# Nanobody edits against an Actinoplanes NIPSNAP family protein

The target was a NIPSNAP family protein from Actinoplanes.

Target sequence: MITCVVHYTIDPAQIPAFERFAHEWMRLVAAHGGIHHGYFLPAEGASDRAEALFSFDSLAAYEQYRTRFGVDPEFIAADRIRDESGCVLRYERTFMRPLLPPAA

Starting nanobody (VHH), numbered sequentially along the chain: DVQLVESGGGLVQAGGSLRLSCAASGFTFSDYSMYWGRQAPGKGREWVSGISWGTGVTAYASSVKGRFTISRDNAKNTLYLQMNNLKPEDTALYYCVKDNERYGMLQTRIDYFEYWGQGTQVTVSS

A model of the two together, with the target as the first chain:
Amino acid sequence: MITCVVHYTIDPAQIPAFERFAHEWMRLVAAHGGIHHGYFLPAEGASDRAEALFSFDSLAAYEQYRTRFGVDPEFIAADRIRDESGCVLRYERTFMRPLLPPAA
Amino acid sequence: DVQLVESGGGLVQAGGSLRLSCAASGFTFSDYSMYWGRQAPGKGREWVSGISWGTGVTAYASSVKGRFTISRDNAKNTLYLQMNNLKPEDTALYYCVKDNERYGMLQTRIDYFEYWGQGTQVTVSS
């Protein structure tokens, strides 16, 4: 299992749009073979940082998942929310080995 | 091999217009967000404009918004920048920039991008 950590710089004035994008993206990751661990939004500290974590069985599975972005209408609709609002200004991705607590 | 070849630069008087073109090859053009960057004499590289791969949504630096228009023709593998009401401070070497990954989100961090053309010079005289 491999975890993708997405480090966002967001526009604080567009947080409601970022939340709409995030809700759709969490559902889409789950529908396409991933496990989404959630989005983490500003609370205390920097007002423009957000994090998202999701996992796939492998980097190969992650790359296969990404091939759907260009053709799947739901991914395209989620991309439109993000792009048209300008809620994401910058992002980076880091792939990490997960060490997760036991399922409850 | 990724190749990005800019053209359309030149000398123009303030208030004038230019249209830049970028011929792209070596990748599936329609799968990538594309950008224009510039570098003025003695300054660092500056993000100018971007256009998304799928939605065609455009974004602009505040210094050029309302004057510059980015567009793309996926059938011709070509990126464009229409530059109107040019000012002396627009004088720079203009670069065509390819996103690092397929289907990427629009990105404004200029030092993120790995794929740059050789640039085309735009000189705006007062």
């Amino acid at each position: 299992m491999i975890t993708c950590v997405v480090h966002y710089t967001i526009d604080p004035a567009q947080i409601p749009a970022f939340e709409r994008f995030a809700h759709e993206w969490m559902r889409l990751v789950a529908a396409h073979g991933g496990i989404h661990h959630g989005y983490f939004l500003p609370a205390e500290g920097a007002s423009d940082r957000a994090e998202a974590l999701f996992s796939f069985d492998s980097l190969a599975a992650y790359e296969q998942y990404r091939t759907r972005f260009g053709v799947d209408p739901e991914f395209i609709a989620a991309d439109r929310i993000r792009d048209e609002s300008g809620c994401v200004l910058r992002y980076e991705r880091t792939f990490m080995r997960p060490l997760l607590p036991p399922a409850a | 091999d990724v190749q990005l070849v800019e053209s359309g630069g030149g000398l123009v008087q303030a208030g004038g217009s230019l249209r830049l073109s970028c011929a792209a090859s070596g990748f599936t053009f329609s799968d990538y967000s594309m950008y224009w960057g510039r570098q003025a004499p003695g300054k660092g590289r500056e993000w100018v404009s971007g256009i998304s791969w799928g939605t065609g949504v455009t974004a602009y630096a505040s210094s050029v918004k309302g004057r510059f228009t980015i567009s793309r023709d996926n059938a011709k593998n070509t990126l464009y920048l229409q530059m109107n009401n040019l000012k002396p401070e627009d004088t720079a070497l203009y670069y065509c920039v390819k996103d690092n990954e397929r289907y990427g989100m629009l990105q404004t961090r200029i030092d993120y991008f790995e794929y740059w053309g050789q640039g085309t010079q735009v000189t705006v005289s007062s």

All structures and binding effects described here were predicted computationally rather than measured.

## 1. S52R, Y103L and Y112S

S52R in CDR2, with Y103L and Y112S in CDR3, left predicted binding about the same. Arg52 formed salt bridges with the target's helical Asp79 and Asp83, but lay near its like-charged Arg82. Leu103 gave up the tyrosine's packing on target Arg66, Thr67, Phe69 and Gly70, and Ser112 made no lasting contact. Gains and losses may have cancelled. The starting sequence remained the working design.

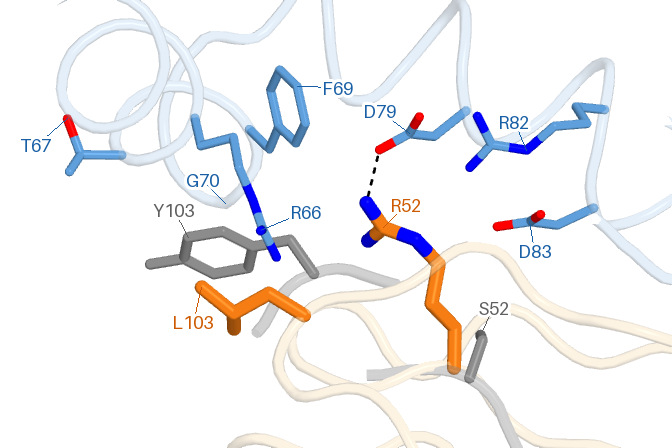
S52R and Y103L, with old side chains in gray, new ones in orange, and target residues including Arg66, Asp79 and Asp83 in blue. Throughout, dashed lines are the polar contacts of just the one model drawn; a bond that most other predictions lack is treated as absent in the text.

## 2. Y103K and M105L

The candidate carrying Y103K and M105L was predicted to bind far worse and was dropped. In CDR3, Met105 had nestled against target Tyr8, Arg82 and Tyr91. The candidate could not be placed reliably, but branched leucine may have fitted poorly there, and lysine lacked the aromatic face of binder Tyr103.

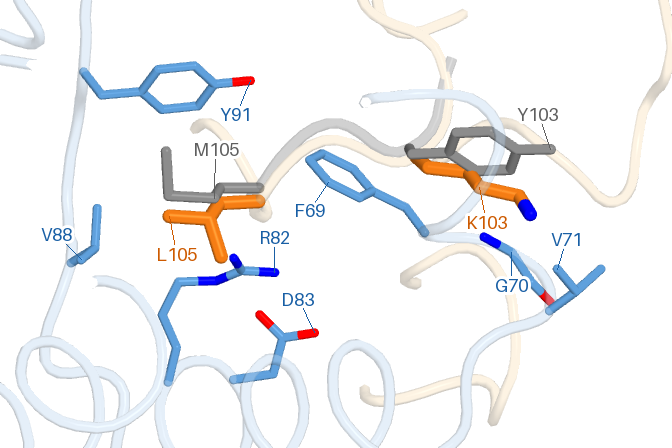
M105L and Y103K overlaid on the earlier pose, with target Phe69, Arg82 and Tyr91.

## 3. S52Q and T108S

S52Q and T108S came out far behind in the prediction and were not kept. Binder Thr108 had hydrogen-bonded to the backbone of Leu89 in a target strand. No dependable pose emerged, though serine may have supported an extended backbone less well than threonine.

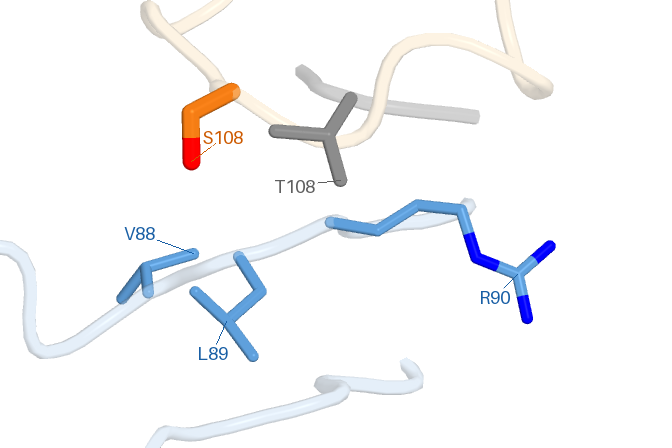
T108S beside target Val88, Leu89 and Arg90.

## 4. S52N and Q107W

Together, S52N and Q107W were expected to reduce affinity sharply and were discarded. Binder Gln107 had rested on target Arg90 and Tyr91, hydrogen-bonding to the latter's backbone. The new contacts were uncertain, but tryptophan may have been too bulky beside this strand.

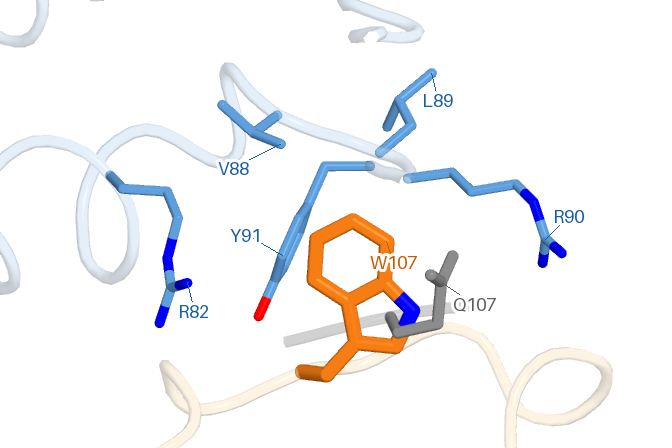
Q107W with target Leu89, Arg90 and Tyr91.

## 5. W53K, L106S and Y112G

By the model, W53K, L106S and Y112G made the nanobody much less likely to bind, and none was retained. Trp53 in CDR2 had covered target Phe69 and Gly70, whereas binder Leu106 and Tyr112 only grazed the target. Removing so much nonpolar surface could explain why no convincing complex formed.

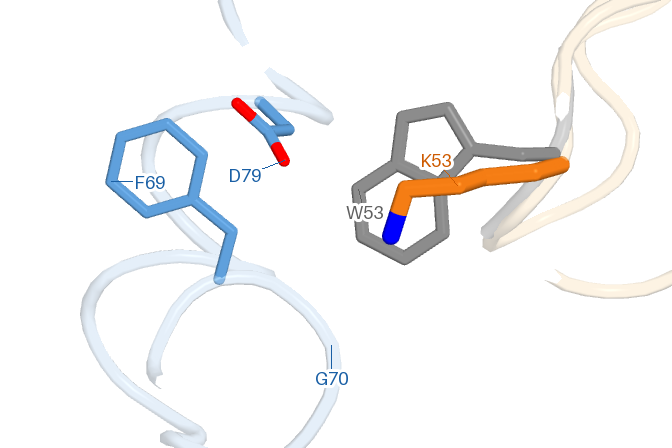
W53K overlaid on the earlier pose, with target Phe69, Gly70 and Asp79.

## 6. M105P and Q107R

With M105P and Q107R, the candidate was predicted to bind far more weakly and was set aside. The backbone of binder Met105 had hydrogen-bonded to target Tyr91. Although the pose was unresolved, proline may have distorted that backbone, and arginine may have been repelled by target Arg90.

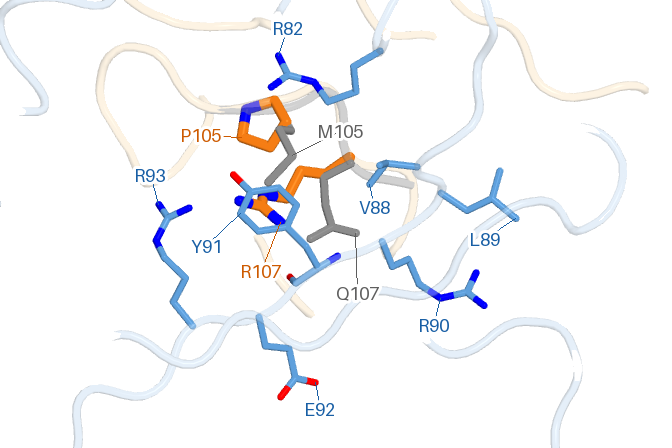
M105P and Q107R on the earlier pose, with target Arg82, Arg90 and Tyr91.

## 7. G104V, L106Y and Y112F

The CDR3 edits G104V, L106Y and Y112F fell far behind in the prediction and were dropped. All three original residues had touched the target only lightly, and the candidate had no reliable pose, so contacts did not explain the loss. The loop may have needed glycine's flexibility.

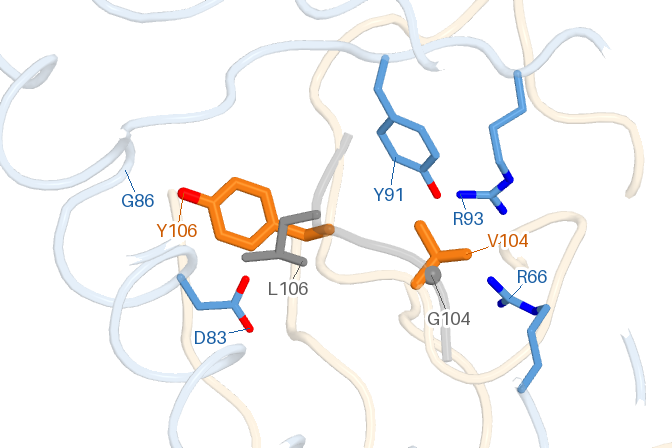
L106Y and G104V on the earlier pose, with target Arg66, Asp83 and Tyr91.

## 8. G104V, T108W and Y112F

Combining G104V, T108W and Y112F gave much worse predicted binding, leaving the working design unchanged. The geometry was uncertain. Tryptophan may have disturbed the backbone pairing of binder position 108 with target Leu89, but the edits shared with candidate 7 could equally have been responsible.

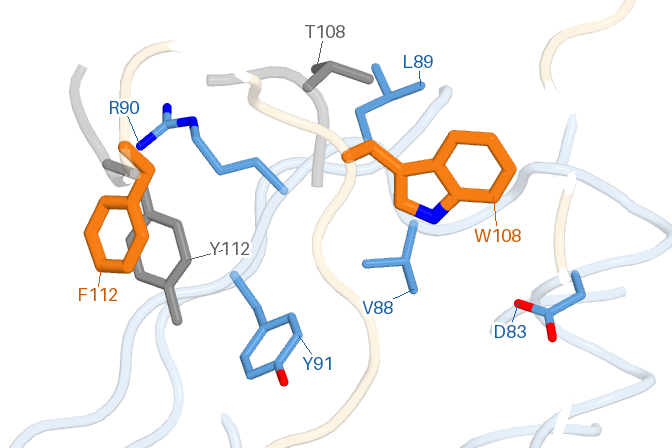
T108W and Y112F near target Leu89, Arg90 and Tyr91.

## 9. T55G, Y103K and R109K

T55G, Y103K and R109K were expected to reduce affinity greatly and were rejected. Thr55 in CDR2 had packed against target Asp79 and Arg80 and hydrogen-bonded to Asp83, while binder Arg109 had formed a salt bridge with target Glu92. Without a trustworthy pose, losing the Thr55 side chain and Tyr103 ring was only a plausible cause.

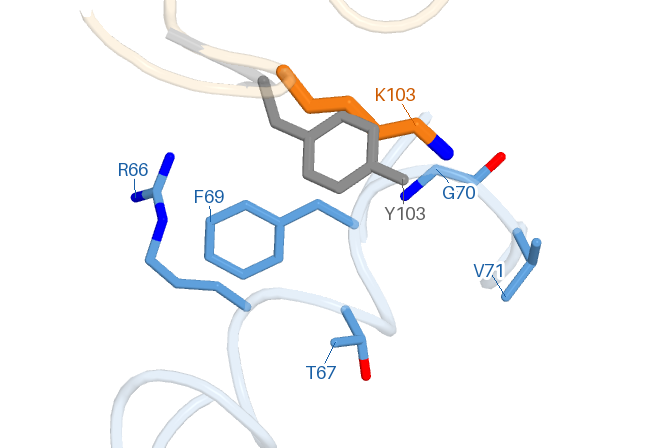
Y103K overlaid on the earlier pose, with target Arg66, Thr67 and Phe69.

## 10. T55S, L106A and T108V

The candidate with T55S, L106A and T108V was far less likely to bind, by the model, and was not kept. Its placement was unclear. Ser55 and Ala106 offered less packing surface, and Val108 lacked the hydroxyl that had reached the backbone of target Leu89; any of these could have contributed.

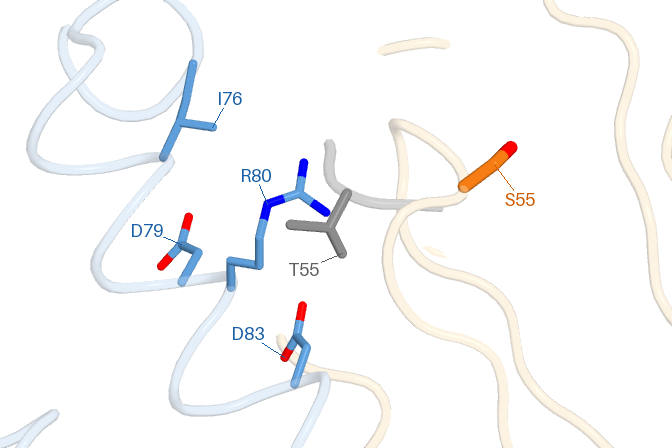
T55S on the earlier pose, with target Asp79, Arg80 and Asp83.

## 11. S52G, Y103D and R109S

S52G, Y103D and R109S came out behind in the prediction and were discarded. The new contacts could not be assigned. Aspartate probably could not reproduce the packing of binder Tyr103, and serine lacked the charge that had paired binder Arg109 with target Glu92.

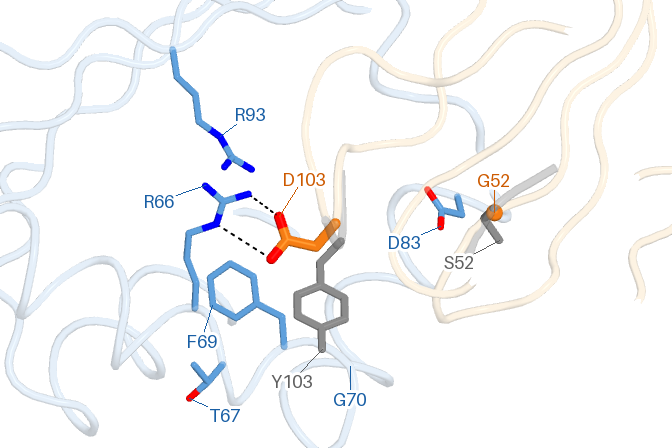
Y103D and S52G with target Arg66, Phe69 and Asp83.

## 12. Q107Y and T108F

Far weaker binding was predicted for Q107Y with T108F, and neither was retained. The original residues had lain along the target strand from Leu89 to Tyr91, hydrogen-bonding to its backbone. Adjacent aromatic rings may have obstructed this approach, although no firm pose was available to show it.

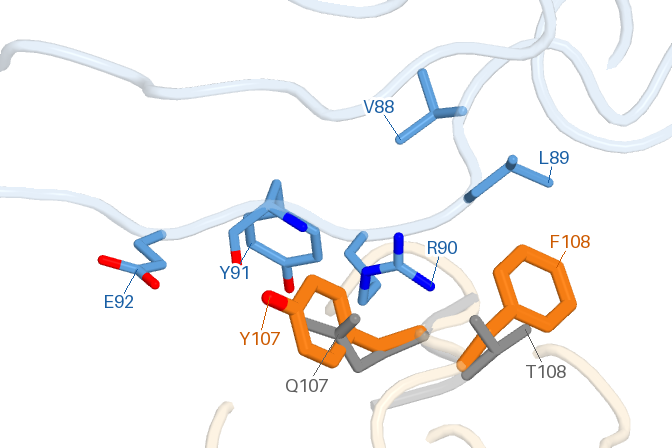
Q107Y and T108F on the earlier pose, with target Leu89, Arg90 and Tyr91.

## 13. E101D, R102E and Y112H

A candidate bearing E101D, R102E and Y112H in CDR3 was predicted to bind worse and was dropped. Binder Glu101 had formed salt bridges with target Arg66 and Arg93 and a hydrogen bond with Tyr91, while binder Arg102 held Arg66 through a backbone hydrogen bond. The pose was uncertain, but the shorter aspartate may have lacked the necessary reach.

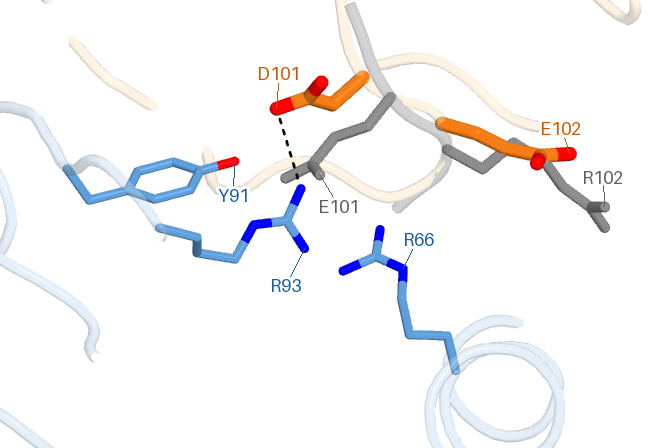
E101D and R102E with target Arg66, Tyr91 and Arg93.

## 14. M105A and Q107V

With M105A and Q107V, the candidate was predicted to bind far better and became the working design. Ala105 lost contact with target Tyr8 but kept the packing on Arg82 and Tyr91 and the backbone hydrogen bond to Tyr91. Val107 still lay against target Arg90 and Tyr91, without glutamine's hydrogen bond.

Elsewhere, binder Leu106 gained packing and a backbone hydrogen bond with target Asp83, and binder Glu101 settled against Tyr91. Losses included the contact of binder Trp53 with target Phe69 and the salt bridge of binder Arg109. The smaller side chains may have let CDR3 seat more closely, though neither edit was tested alone.

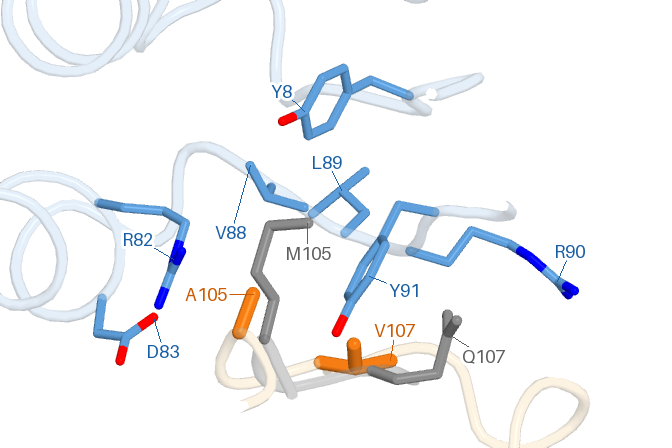
M105A and Q107V with target Tyr8, Arg82, Arg90 and Tyr91.

## 15. L106W and V107P

L106W and V107P came out far behind the new working design in the prediction and were rejected. No reliable complex emerged. Tryptophan may have been too large where Leu106 had met target Asp83, and proline may have bent the binder's backbone beside target Arg90 and Tyr91.

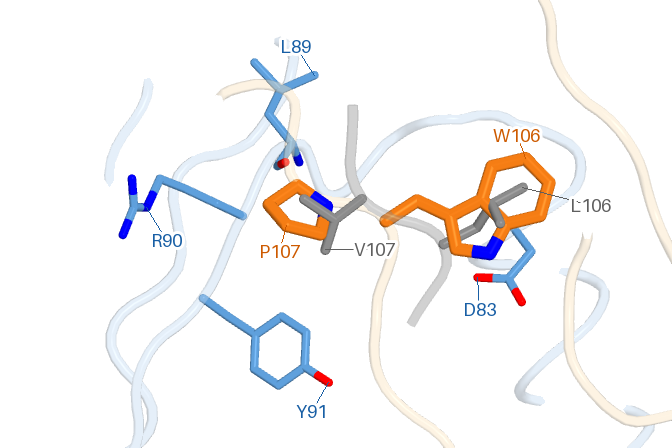
L106W and V107P on the earlier pose, with target Asp83, Arg90 and Tyr91.

## 16. T55I, L106A and Y112L

A large reduction in affinity was expected from T55I, L106A and Y112L, so none was carried forward. In the working design, Thr55 leaned on target Arg80, Leu106 on target Asp83, and Tyr112 on target Arg90 and Tyr91. Any of this packing may have suffered, but the candidate's pose was too uncertain to tell.

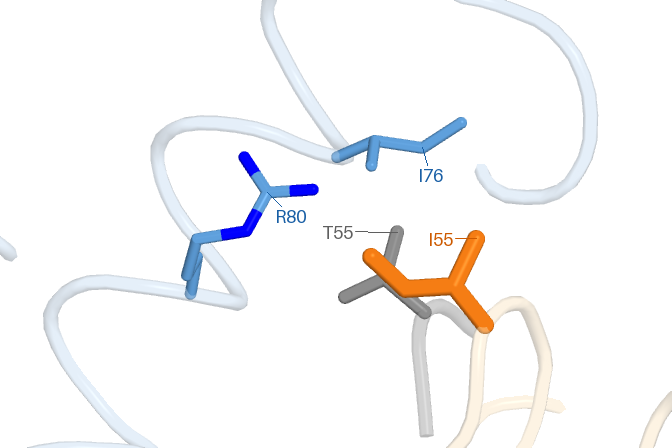
T55I overlaid on the earlier pose, with target Ile76 and Arg80.

## 17. A105L and T108A

A105L with T108A made binding much less likely, by the model, and both were discarded. New contacts were unresolved. As in candidate 2, leucine may have fitted badly against target Arg82 and Tyr91, although alanine could also have loosened the backbone pairing with target Leu89.

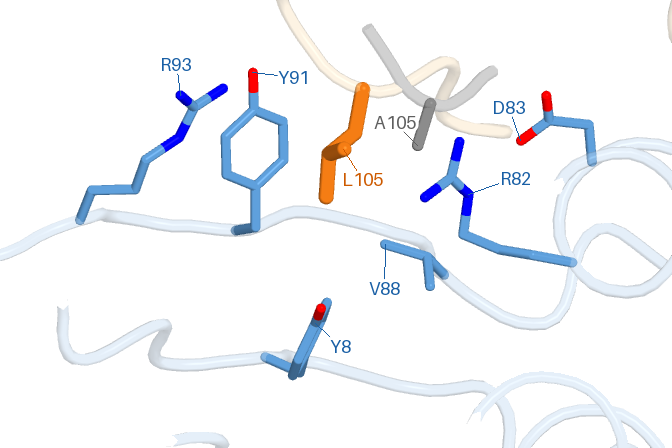
A105L among target Tyr8, Arg82 and Tyr91.

## 18. V57T, A105Q and L106F

V57T, A105Q and L106F were expected to enhance affinity and entered the working design. Gln105 packed against target Tyr8 and hydrogen-bonded to it, while keeping alanine's contacts with Arg82 and Tyr91. Phe106 stayed against target Asp83 but lost the backbone hydrogen bond, and Thr57 in CDR2 preserved valine's packing on target Asp83 and Glu84.

Binder Ser52 also gained a hydrogen bond to Asp83, and binder Trp53 regained target Phe69. Glutamine's slender chain and polar tip may have suited the tyrosine-lined site, and threonine its acidic neighbours, but their contributions were not isolated.

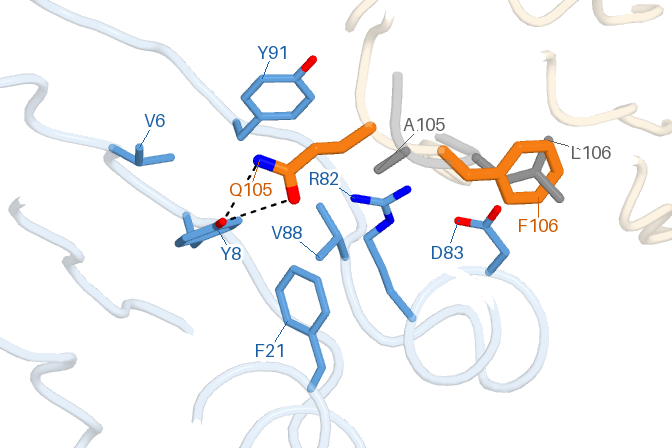
A105Q and L106F with target Tyr8, Arg82, Asp83 and Tyr91.

## Final design and what the predictions favored

Candidate 18 was the best overall, differing from the start by V57T, M105Q, L106F and Q107V. It was predicted to bind far more tightly than the starting nanobody, with moderate confidence in its modelled interface.

Final sequence: DVQLVESGGGLVQAGGSLRLSCAASGFTFSDYSMYWGRQAPGKGREWVSGISWGTGTTAYASSVKGRFTISRDNAKNTLYLQMNNLKPEDTALYYCVKDNERYGQFVTRIDYFEYWGQGTQVTVSS

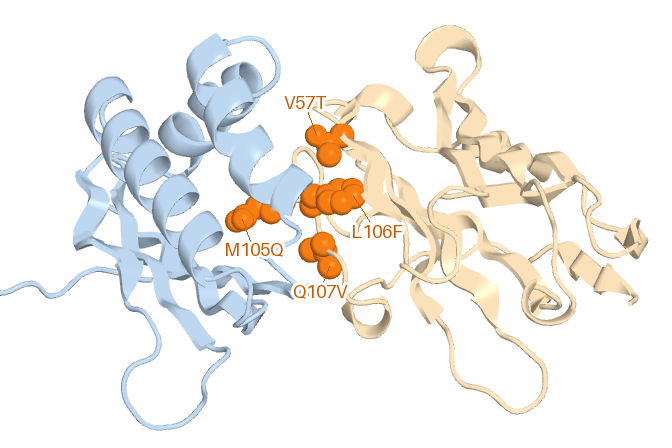
The final complex, with the target in pale blue, the binder in pale orange, and side chains differing from the start as orange spheres.

The predictions favored a CDR3 lying closely along the target strand from Leu89 to Arg93. Binder Thr108 and Arg109 paired with the backbone of target Leu89, and binder Val107 and Tyr112 covered target Arg90 and Tyr91. The binder's acidic Glu101 and Asp111 met target Arg93 and Arg90, respectively. Binder position 105 accommodated small alanine or a glutamine reaching target Tyr8, and position 106 suited leucine or phenylalanine against target Asp83. In CDR2, the favored design placed small hydroxyl side chains at 52, 55 and 57 around Asp83, with aromatic Trp53 over target Phe69 and Gly70.

Because edits always came in groups, the cautions were tentative. The predictions disfavored binders with leucine or proline at 105; aromatics, arginine or proline at 107; small residues, tyrosine or tryptophan at 106; a charge at 103; valine at 104; or any tested replacement of Thr55 or Thr108.